# Designing a minibinder against a putative short chain dehydrogenase

The binder covers a largely nonpolar surface on a putative short chain dehydrogenase from Pseudomonadota: an exposed β-strand with helices on either side. This 76-residue minibinder lays its first helix on one side and pairs its first strand with the target's strand.

Target sequence: MGAFTGKTVLILGGSRGIGAAIVRRFVTDGANVRFTYAGSKDAAEHLAQETGATAVFTDSADRDAVIDVVRKSGALDILVVNAGIGVFGEALELNADDIDRLFKINIHAPYHASVEAARQMPEGGRILIIGSVNGDRMPVAGMAAYAASKSALQGMARGLARDFGPAWDHHQRRPARAN

Starting binder: MTIADIIQKVLEFMMKNGSAKLLLLQPEIVEVGGKLRIRLRPIPLGDEDDPEAIEFYKEAEKLIEEAEEEKDKEEQ

Here is the predicted structure of the unmutated complex.
Amino acid sequence: MGAFTGKTVLILGGSRGIGAAIVRRFVTDGANVRFTYAGSKDAAEHLAQETGATAVFTDSADRDAVIDVVRKSGALDILVVNAGIGVFGEALELNADDIDRLFKINIHAPYHASVEAARQMPEGGRILIIGSVNGDRMPVAGMAAYAASKSALQGMARGLARDFGPAWDHHQRRPARAN
Amino acid sequence: MTIADIIQKVLEFMMKNGSAKLLLLQPEIVEVGGKLRIRLRPIPLGDEDDPEAIEFYKEAEKLIEEAEEEKDKEEQ
Repeated sequence: MGAFTGKTVLILGGSRGIGAAIVRRFVTDGANVRFTYAGSKDAAEHLAQETGATAVFTDSADRDAVIDVVRKSGALDILVVNAGIGVFGEALELNADDIDRLFKINIHAPYHASVEAARQMPEGGRILIIGSVNGDRMPVAGMAAYAASKSALQGMARGLARDFGPAWDHHQRRPARAN
Repeated sequence: MTIADIIQKVLEFMMKNGSAKLLLLQPEIVEVGGKLRIRLRPIPLGDEDDPEAIEFYKEAEKLIEEAEEEKDKEEQ
């Protein structure tokens, strides 16, 4: 019997690379897997056919879509947040929209996905956030936004870990209040 | 052992041993054998004075280090 038999898993950013490998491994270990993709539809569909996992189109820069895919996963046992991007170049020449998108994907999506998952996870649920690996590129000058997102994840995760502990144990699930 | 295999072992450990509900892994660039590699590291989340959390982070880091050592051997 696989280590995750009967567990429900959602992977944000699962169509290629580390994400796809995680999808394959969870399926091999017996989990029911859903994963998101945005840019690699053919890779996502191939992985879904290969593994039986469910591919869901979700742009991680779209806050409401991220919340929705988590909400529709039901009694989610494991959330893996793997979506992330890098933007490189001279800081004074970088496109502001690309930087804003980096923050939405690397900071906002992990936050909102984690909070929504915590509202509905059964006891024993787990959240894993994987910071953006940005491929094999060295951290060099011009990576201020990436560095900012990395630091933001650490502060955010520390805060969420504190907030989830007491509230999670006292109230296993709470309806969302009006945002 | 792949990065995905490492992540699965860490998650198995989380499920067996823990009150820990959230884990952050951050990439770190390290030099191994003159080459730059990306290695994932667990980031302590403010529970550094909890003995159970201390043991969890020690074991998680050990699993990652052992897998990185096996990967380095296979690539040489």

Every structure here, and every gain, loss or tie, is a computational estimate rather than a measurement. Each mutant is made from the best design so far and compared with it. Mutations always refer to binder residues.

## A20→G

Loop residue A20 hydrogen-bonds through its backbone to target R126. What does removing its methyl group do?

Prediction: The mutant is predicted to bind much more tightly and becomes the best design so far. G20 keeps the bond, and binder M15 gains contact with target I78. Glycine may let the loop adopt a shape that side chains strain.

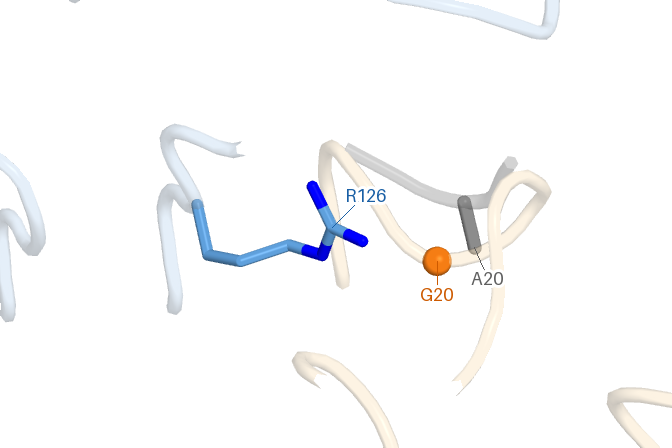
A20→G beside target R126, with the old side chain gray, the new one orange and target residues blue. Dashes in these pictures mark polar contacts in a single prediction; only those that persist from model to model count as bonds in the text.

## D5→P, I29→T, V30→G

Helical D5 forms a salt bridge with target R25. In the first strand, I29 rests on target V133 and V30 grazes target R137. How do these replacements fare?

Prediction: They score far below the best design so far. The salt bridge disappears, T29 only brushes target M138, and G30 has no lasting contact. Proline and glycine may also unsettle the helix and strand, but no single mutation can be blamed.

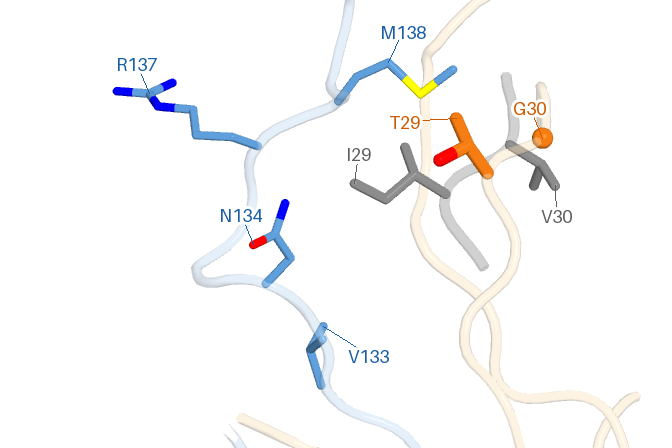
I29→T and V30→G with target V133, N134, R137 and M138.

## Q8→L

Q8, in the first helix, lies against target R25 and F26. Does leucine suit this spot?

Prediction: Binding is predicted to be weaker. L8 adds target F4 to those contacts, but binder L11 loses target L128 and binder E12 loses F4. The branched side chain may shift the helix.

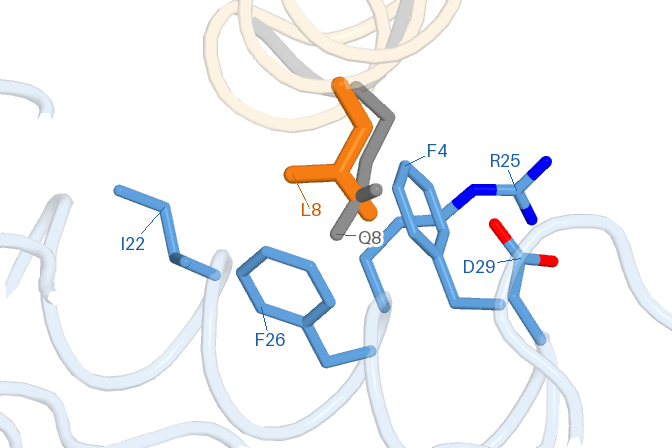
Q8→L with target F4, R25 and F26.

## A4→L, E28→A, L45→M

Helical A4 sits against target A21 and I22, strand residue E28 has no regular partner, and loop residue L45 covers target A157, R158 and A161. What follows from changing all three?

Prediction: The calculation strongly disfavors the combination. L4 keeps the same partners, A28 still has none, and M45 retains only A161. Poorer loop packing or crowding under the helix could be responsible.

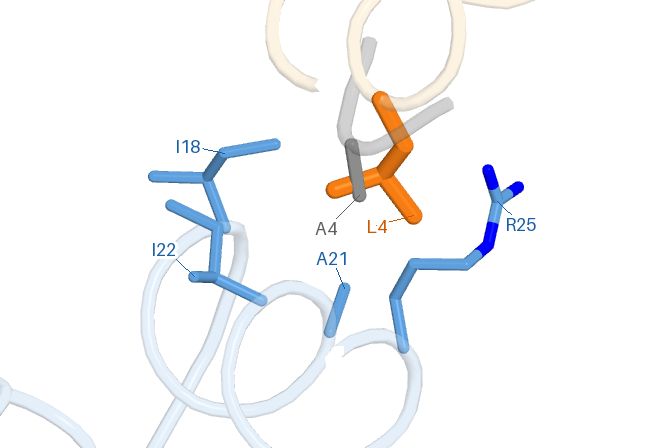
A4→L with target I18, A21, I22 and R25.

## L25→T, Q26→L, L45→I

In the paired strand, L25 lies on target L128, while Q26 touches target K150 and hydrogen-bonds to the backbone of target S132. L45 covers target A157, R158 and A161. What happens here?

Prediction: This mutant is predicted to bind far more weakly. T25 preserves the strand pairing but loses L128. L26 touches target G131, K150 and Q154 without the hydrogen bond, and I45 keeps its partners. The strand mutations are plausible, though unisolated, causes.

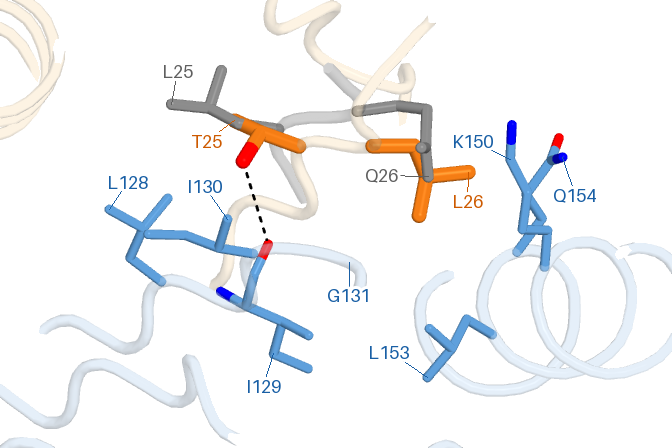
L25→T and Q26→L with target L128, G131, K150 and Q154.

## A4→L, L23→F, L24→N

A4 meets target A21 and I22. Strand residue L23 contacts target L128, and L24 nestles among target I129, L153, Q154 and A157. How does the model respond?

Prediction: Binding becomes much less likely, by the model. L4 trades I22 for target I18, F23 trades L128 for target R126, and N24 hardly reaches its neighbors. A polar amide probably suits this greasy pocket poorly, although the other mutations may contribute.

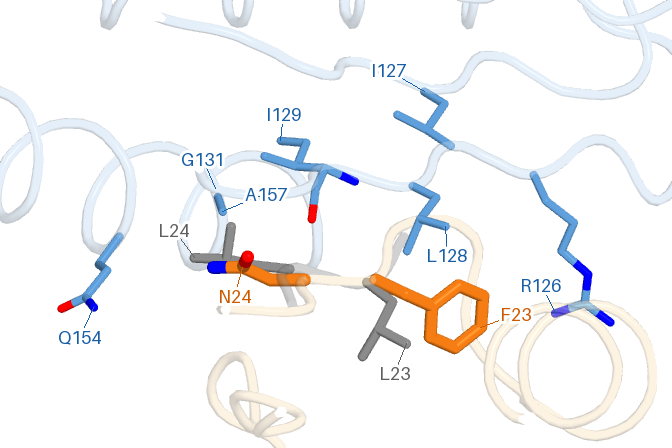
L24→N and L23→F with target R126, L128, I129, Q154 and A157.

## Q8→M, K21→R, Q26→E

Q8 touches target R25 and F26, and Q26 touches target K150 and S132. Loop residue K21 rests on target W168, near the like charge of target R126. What is their joint effect?

Prediction: The trio is predicted to be beneficial and is carried forward as the best design so far. M8 adds target F4, R21 reaches target D169 and no longer lies close to R126's charge, and E26 forms a salt bridge with K150. Better charge matching may help, but the credit cannot be divided.

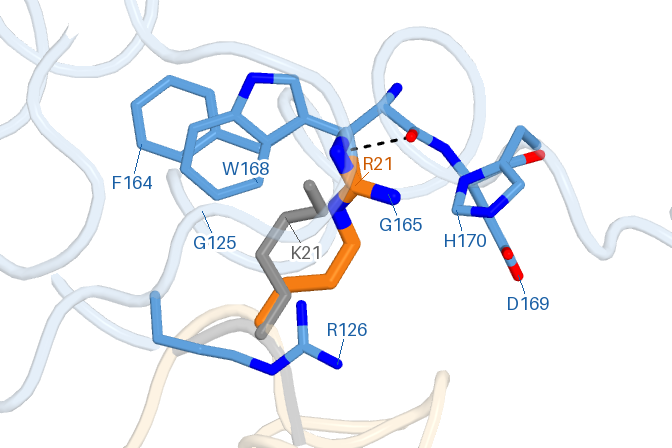
K21→R with target R126, W168 and D169.

## E26→D, L45→I, D47→L

E26 pairs with target K150, L45 covers target A157, R158 and A161, and loop residue D47 has no stable contact. Where does this mutant land?

Prediction: It scores below the best design so far. D26 keeps the salt bridge and hydrogen-bonds to target Q154, I45 keeps its partners, and L47 reaches target R162. Binder L22, however, loses target L160 and A161, which may offset those gains.

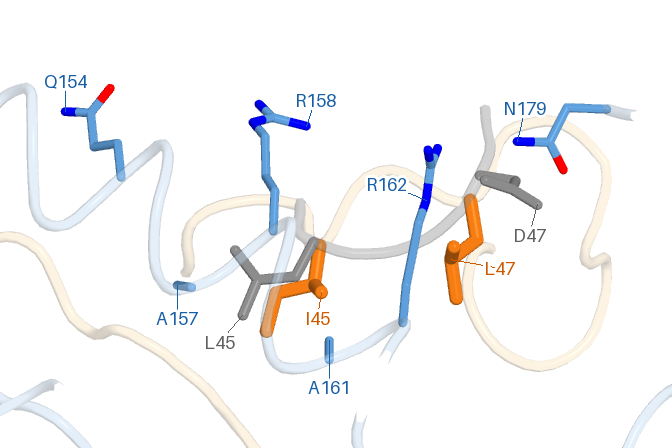
L45→I and D47→L with target A157, R158, A161 and R162.

## A53→E

A53, in the second helix, makes no sustained contact with the target. Does a charge here matter?

Prediction: The mutation is predicted to be about neutral and is not kept. E53 also stays clear of the target, which probably explains the tie.

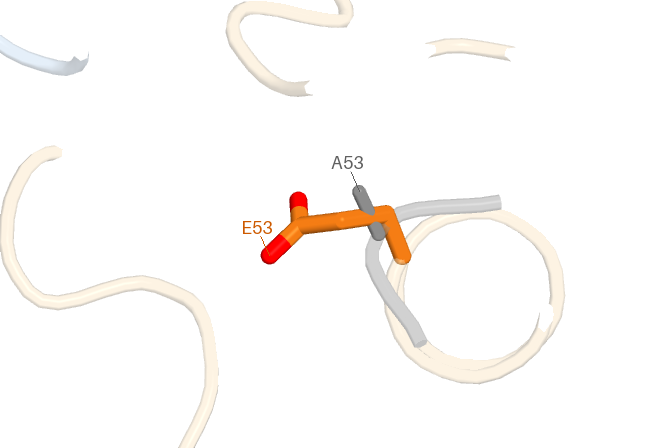
A53→E, with no target residue close enough to draw.

## L25→M

L25 touches target L128, and its backbone pairs with target I129 and G131. Can methionine stand in?

Prediction: The swap is predicted to be strongly deleterious. M25 keeps all those contacts, so they do not explain the drop. Binder L11 moves from target L128 to I78, hinting that leucine's shape helps seat the helix.

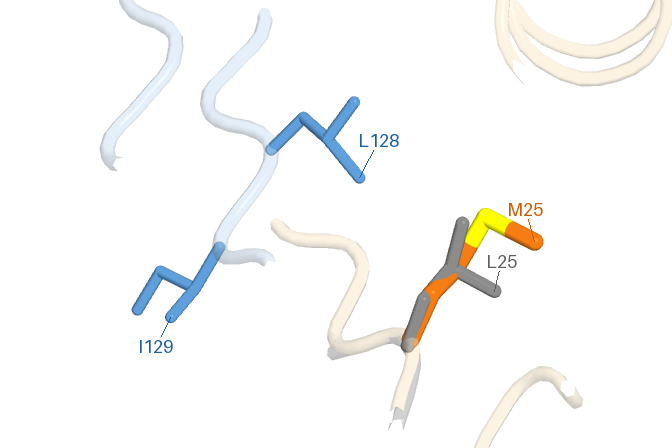
L25→M with target L128 and I129.

## I3→V, I7→H, L45→A

In the first helix, I3 touches target I18, and I7 touches target I22 and I130. L45 covers target A157, R158 and A161. What do two smaller side chains and a histidine do?

Prediction: The calculation disfavors them. V3 keeps I18 and H7 adds target I18 and L128, but A45 merely skims R158, and binder P44 loses its backbone hydrogen bond to that arginine. Either the loosened loop or a polar ring among nonpolar residues could be costly.

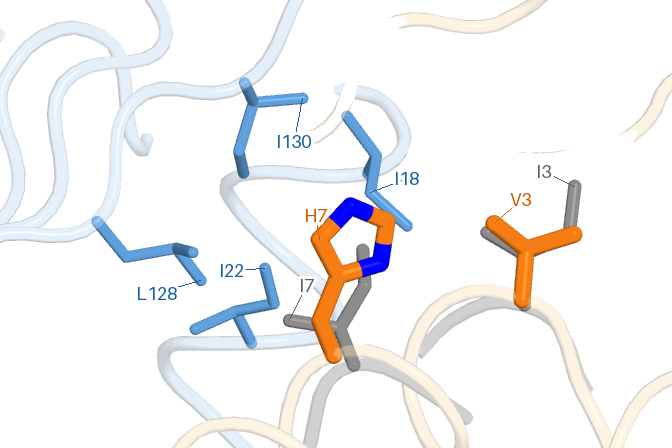
I7→H and I3→V with target I18, I22, L128 and I130.

## M14→L

Helical M14 lies against target R126 and L128, with a backbone hydrogen bond to R126. Is leucine equivalent?

Prediction: The mutant scores far below the best design so far. L14 keeps R126 but loses L128, as does binder L11. Methionine's longer, unbranched chain may be needed to reach it.

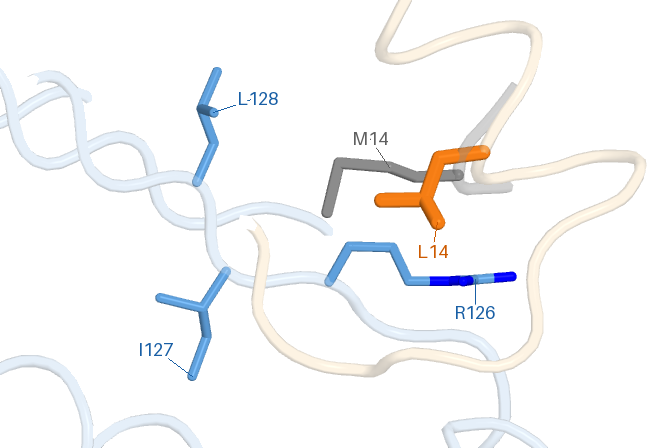
M14→L with target R126, I127 and L128.

## L22→F

Strand residue L22 sits among target I127, I129, L160 and A161. How does an aromatic ring fare?

Prediction: Predicted binding is essentially unchanged, and L22 stays. F22 keeps these partners and adds target A157, so the pocket seems to have room for a ring without rewarding it.

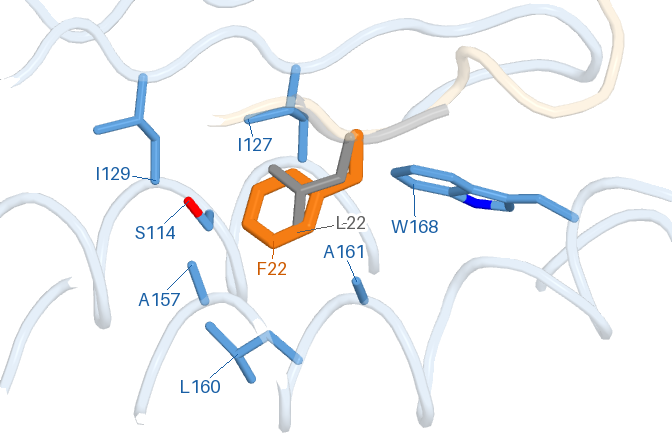
L22→F with target I127, I129, A157, L160 and A161.

## E26→A

E26 forms a salt bridge with target K150. What happens with alanine?

Prediction: By the model, this mutant is less likely to bind. A26 makes no consistent target contact, which suggests that glutamate's interaction with the lysine contributes.

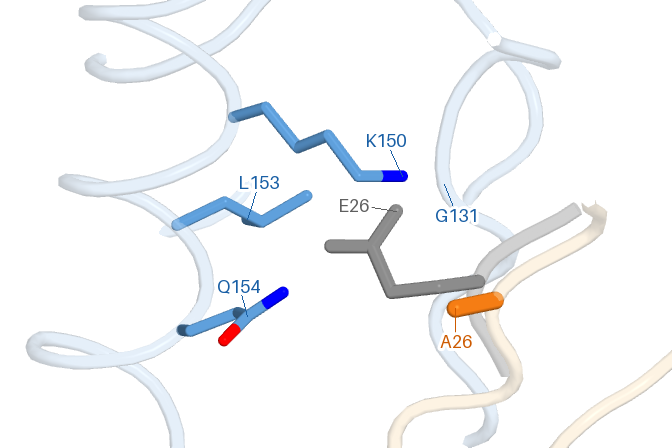
E26→A with target G131, K150, L153 and Q154.

## L24→M

L24 occupies the pocket of target I129, L153, Q154 and A157. Does another nonpolar side chain serve?

Prediction: The model predicts weaker binding. M24 touches the same residues, so its contacts offer no explanation. Leucine may simply fit more snugly.

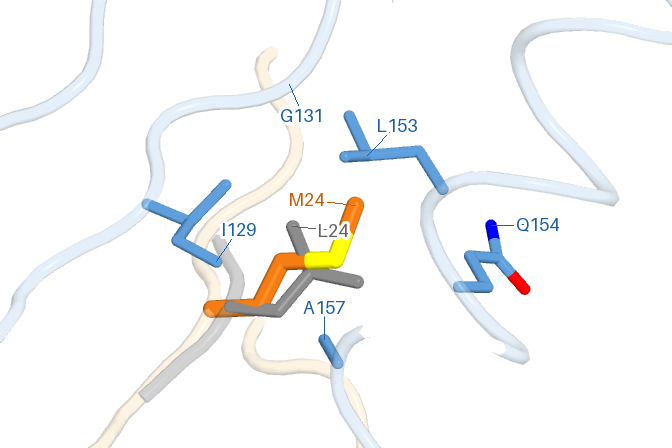
L24→M with target I129, L153, Q154 and A157.

## G20→D

G20 hydrogen-bonds through its backbone to target R126. What does an acid beside that arginine do?

Prediction: The mutation is predicted to be deleterious. D20 keeps the backbone bond but forms no salt bridge, and binder I7 and E12 lose target contacts. Since alanine also scores below glycine, this loop probably prefers no side chain here.

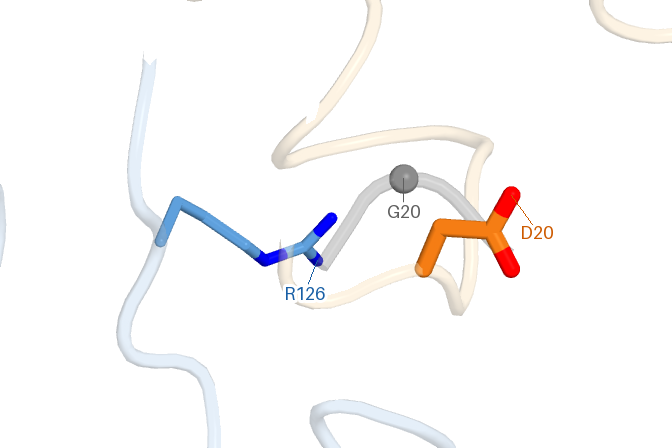
G20→D beside target R126.

## The resulting design

The overall best carries A20→G, Q8→M, K21→R and Q26→E, and is predicted to bind much more tightly than the starting binder.

Final binder: MTIADIIMKVLEFMMKNGSGRLLLLEPEIVEVGGKLRIRLRPIPLGDEDDPEAIEFYKEAEKLIEEAEEEKDKEEQ

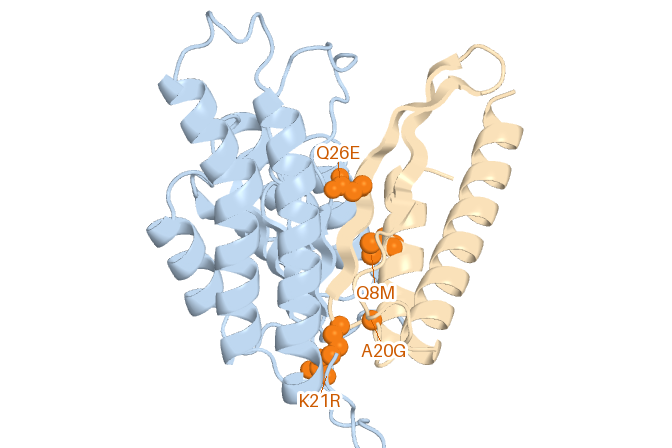
The whole final complex, with the target pale blue, the binder pale orange and side chains that differ from the start as orange spheres.

## What this target wants

The predictions favor a binder strand paired with target I127, I129 and G131 and lined with nonpolar side chains. Leucine is preferred at binder positions 24 and 25, while position 22 accepts leucine or phenylalanine. Glycine is favored just before the strand, at 20, and glutamate at 26, facing target K150.

In the best design's first helix, I7, M8, L11 and M14 cover the nonpolar surface around target F4, I22, F26 and L128. Its loop residues R21 and L45 rest on target W168 and the helix bearing target A161, respectively. Support for M8, R21 and L45 comes only from combined mutations.

The calculation advises against methionine at binder positions 24 and 25, leucine at 8 and 14, alanine at 26, and alanine or aspartate at 20. Polar replacements at 7, 24 and 25 also appear only in disfavored combinations. Overall, the predictions favor side chains of matching shape, because swapping one nonpolar residue for another is often costly here.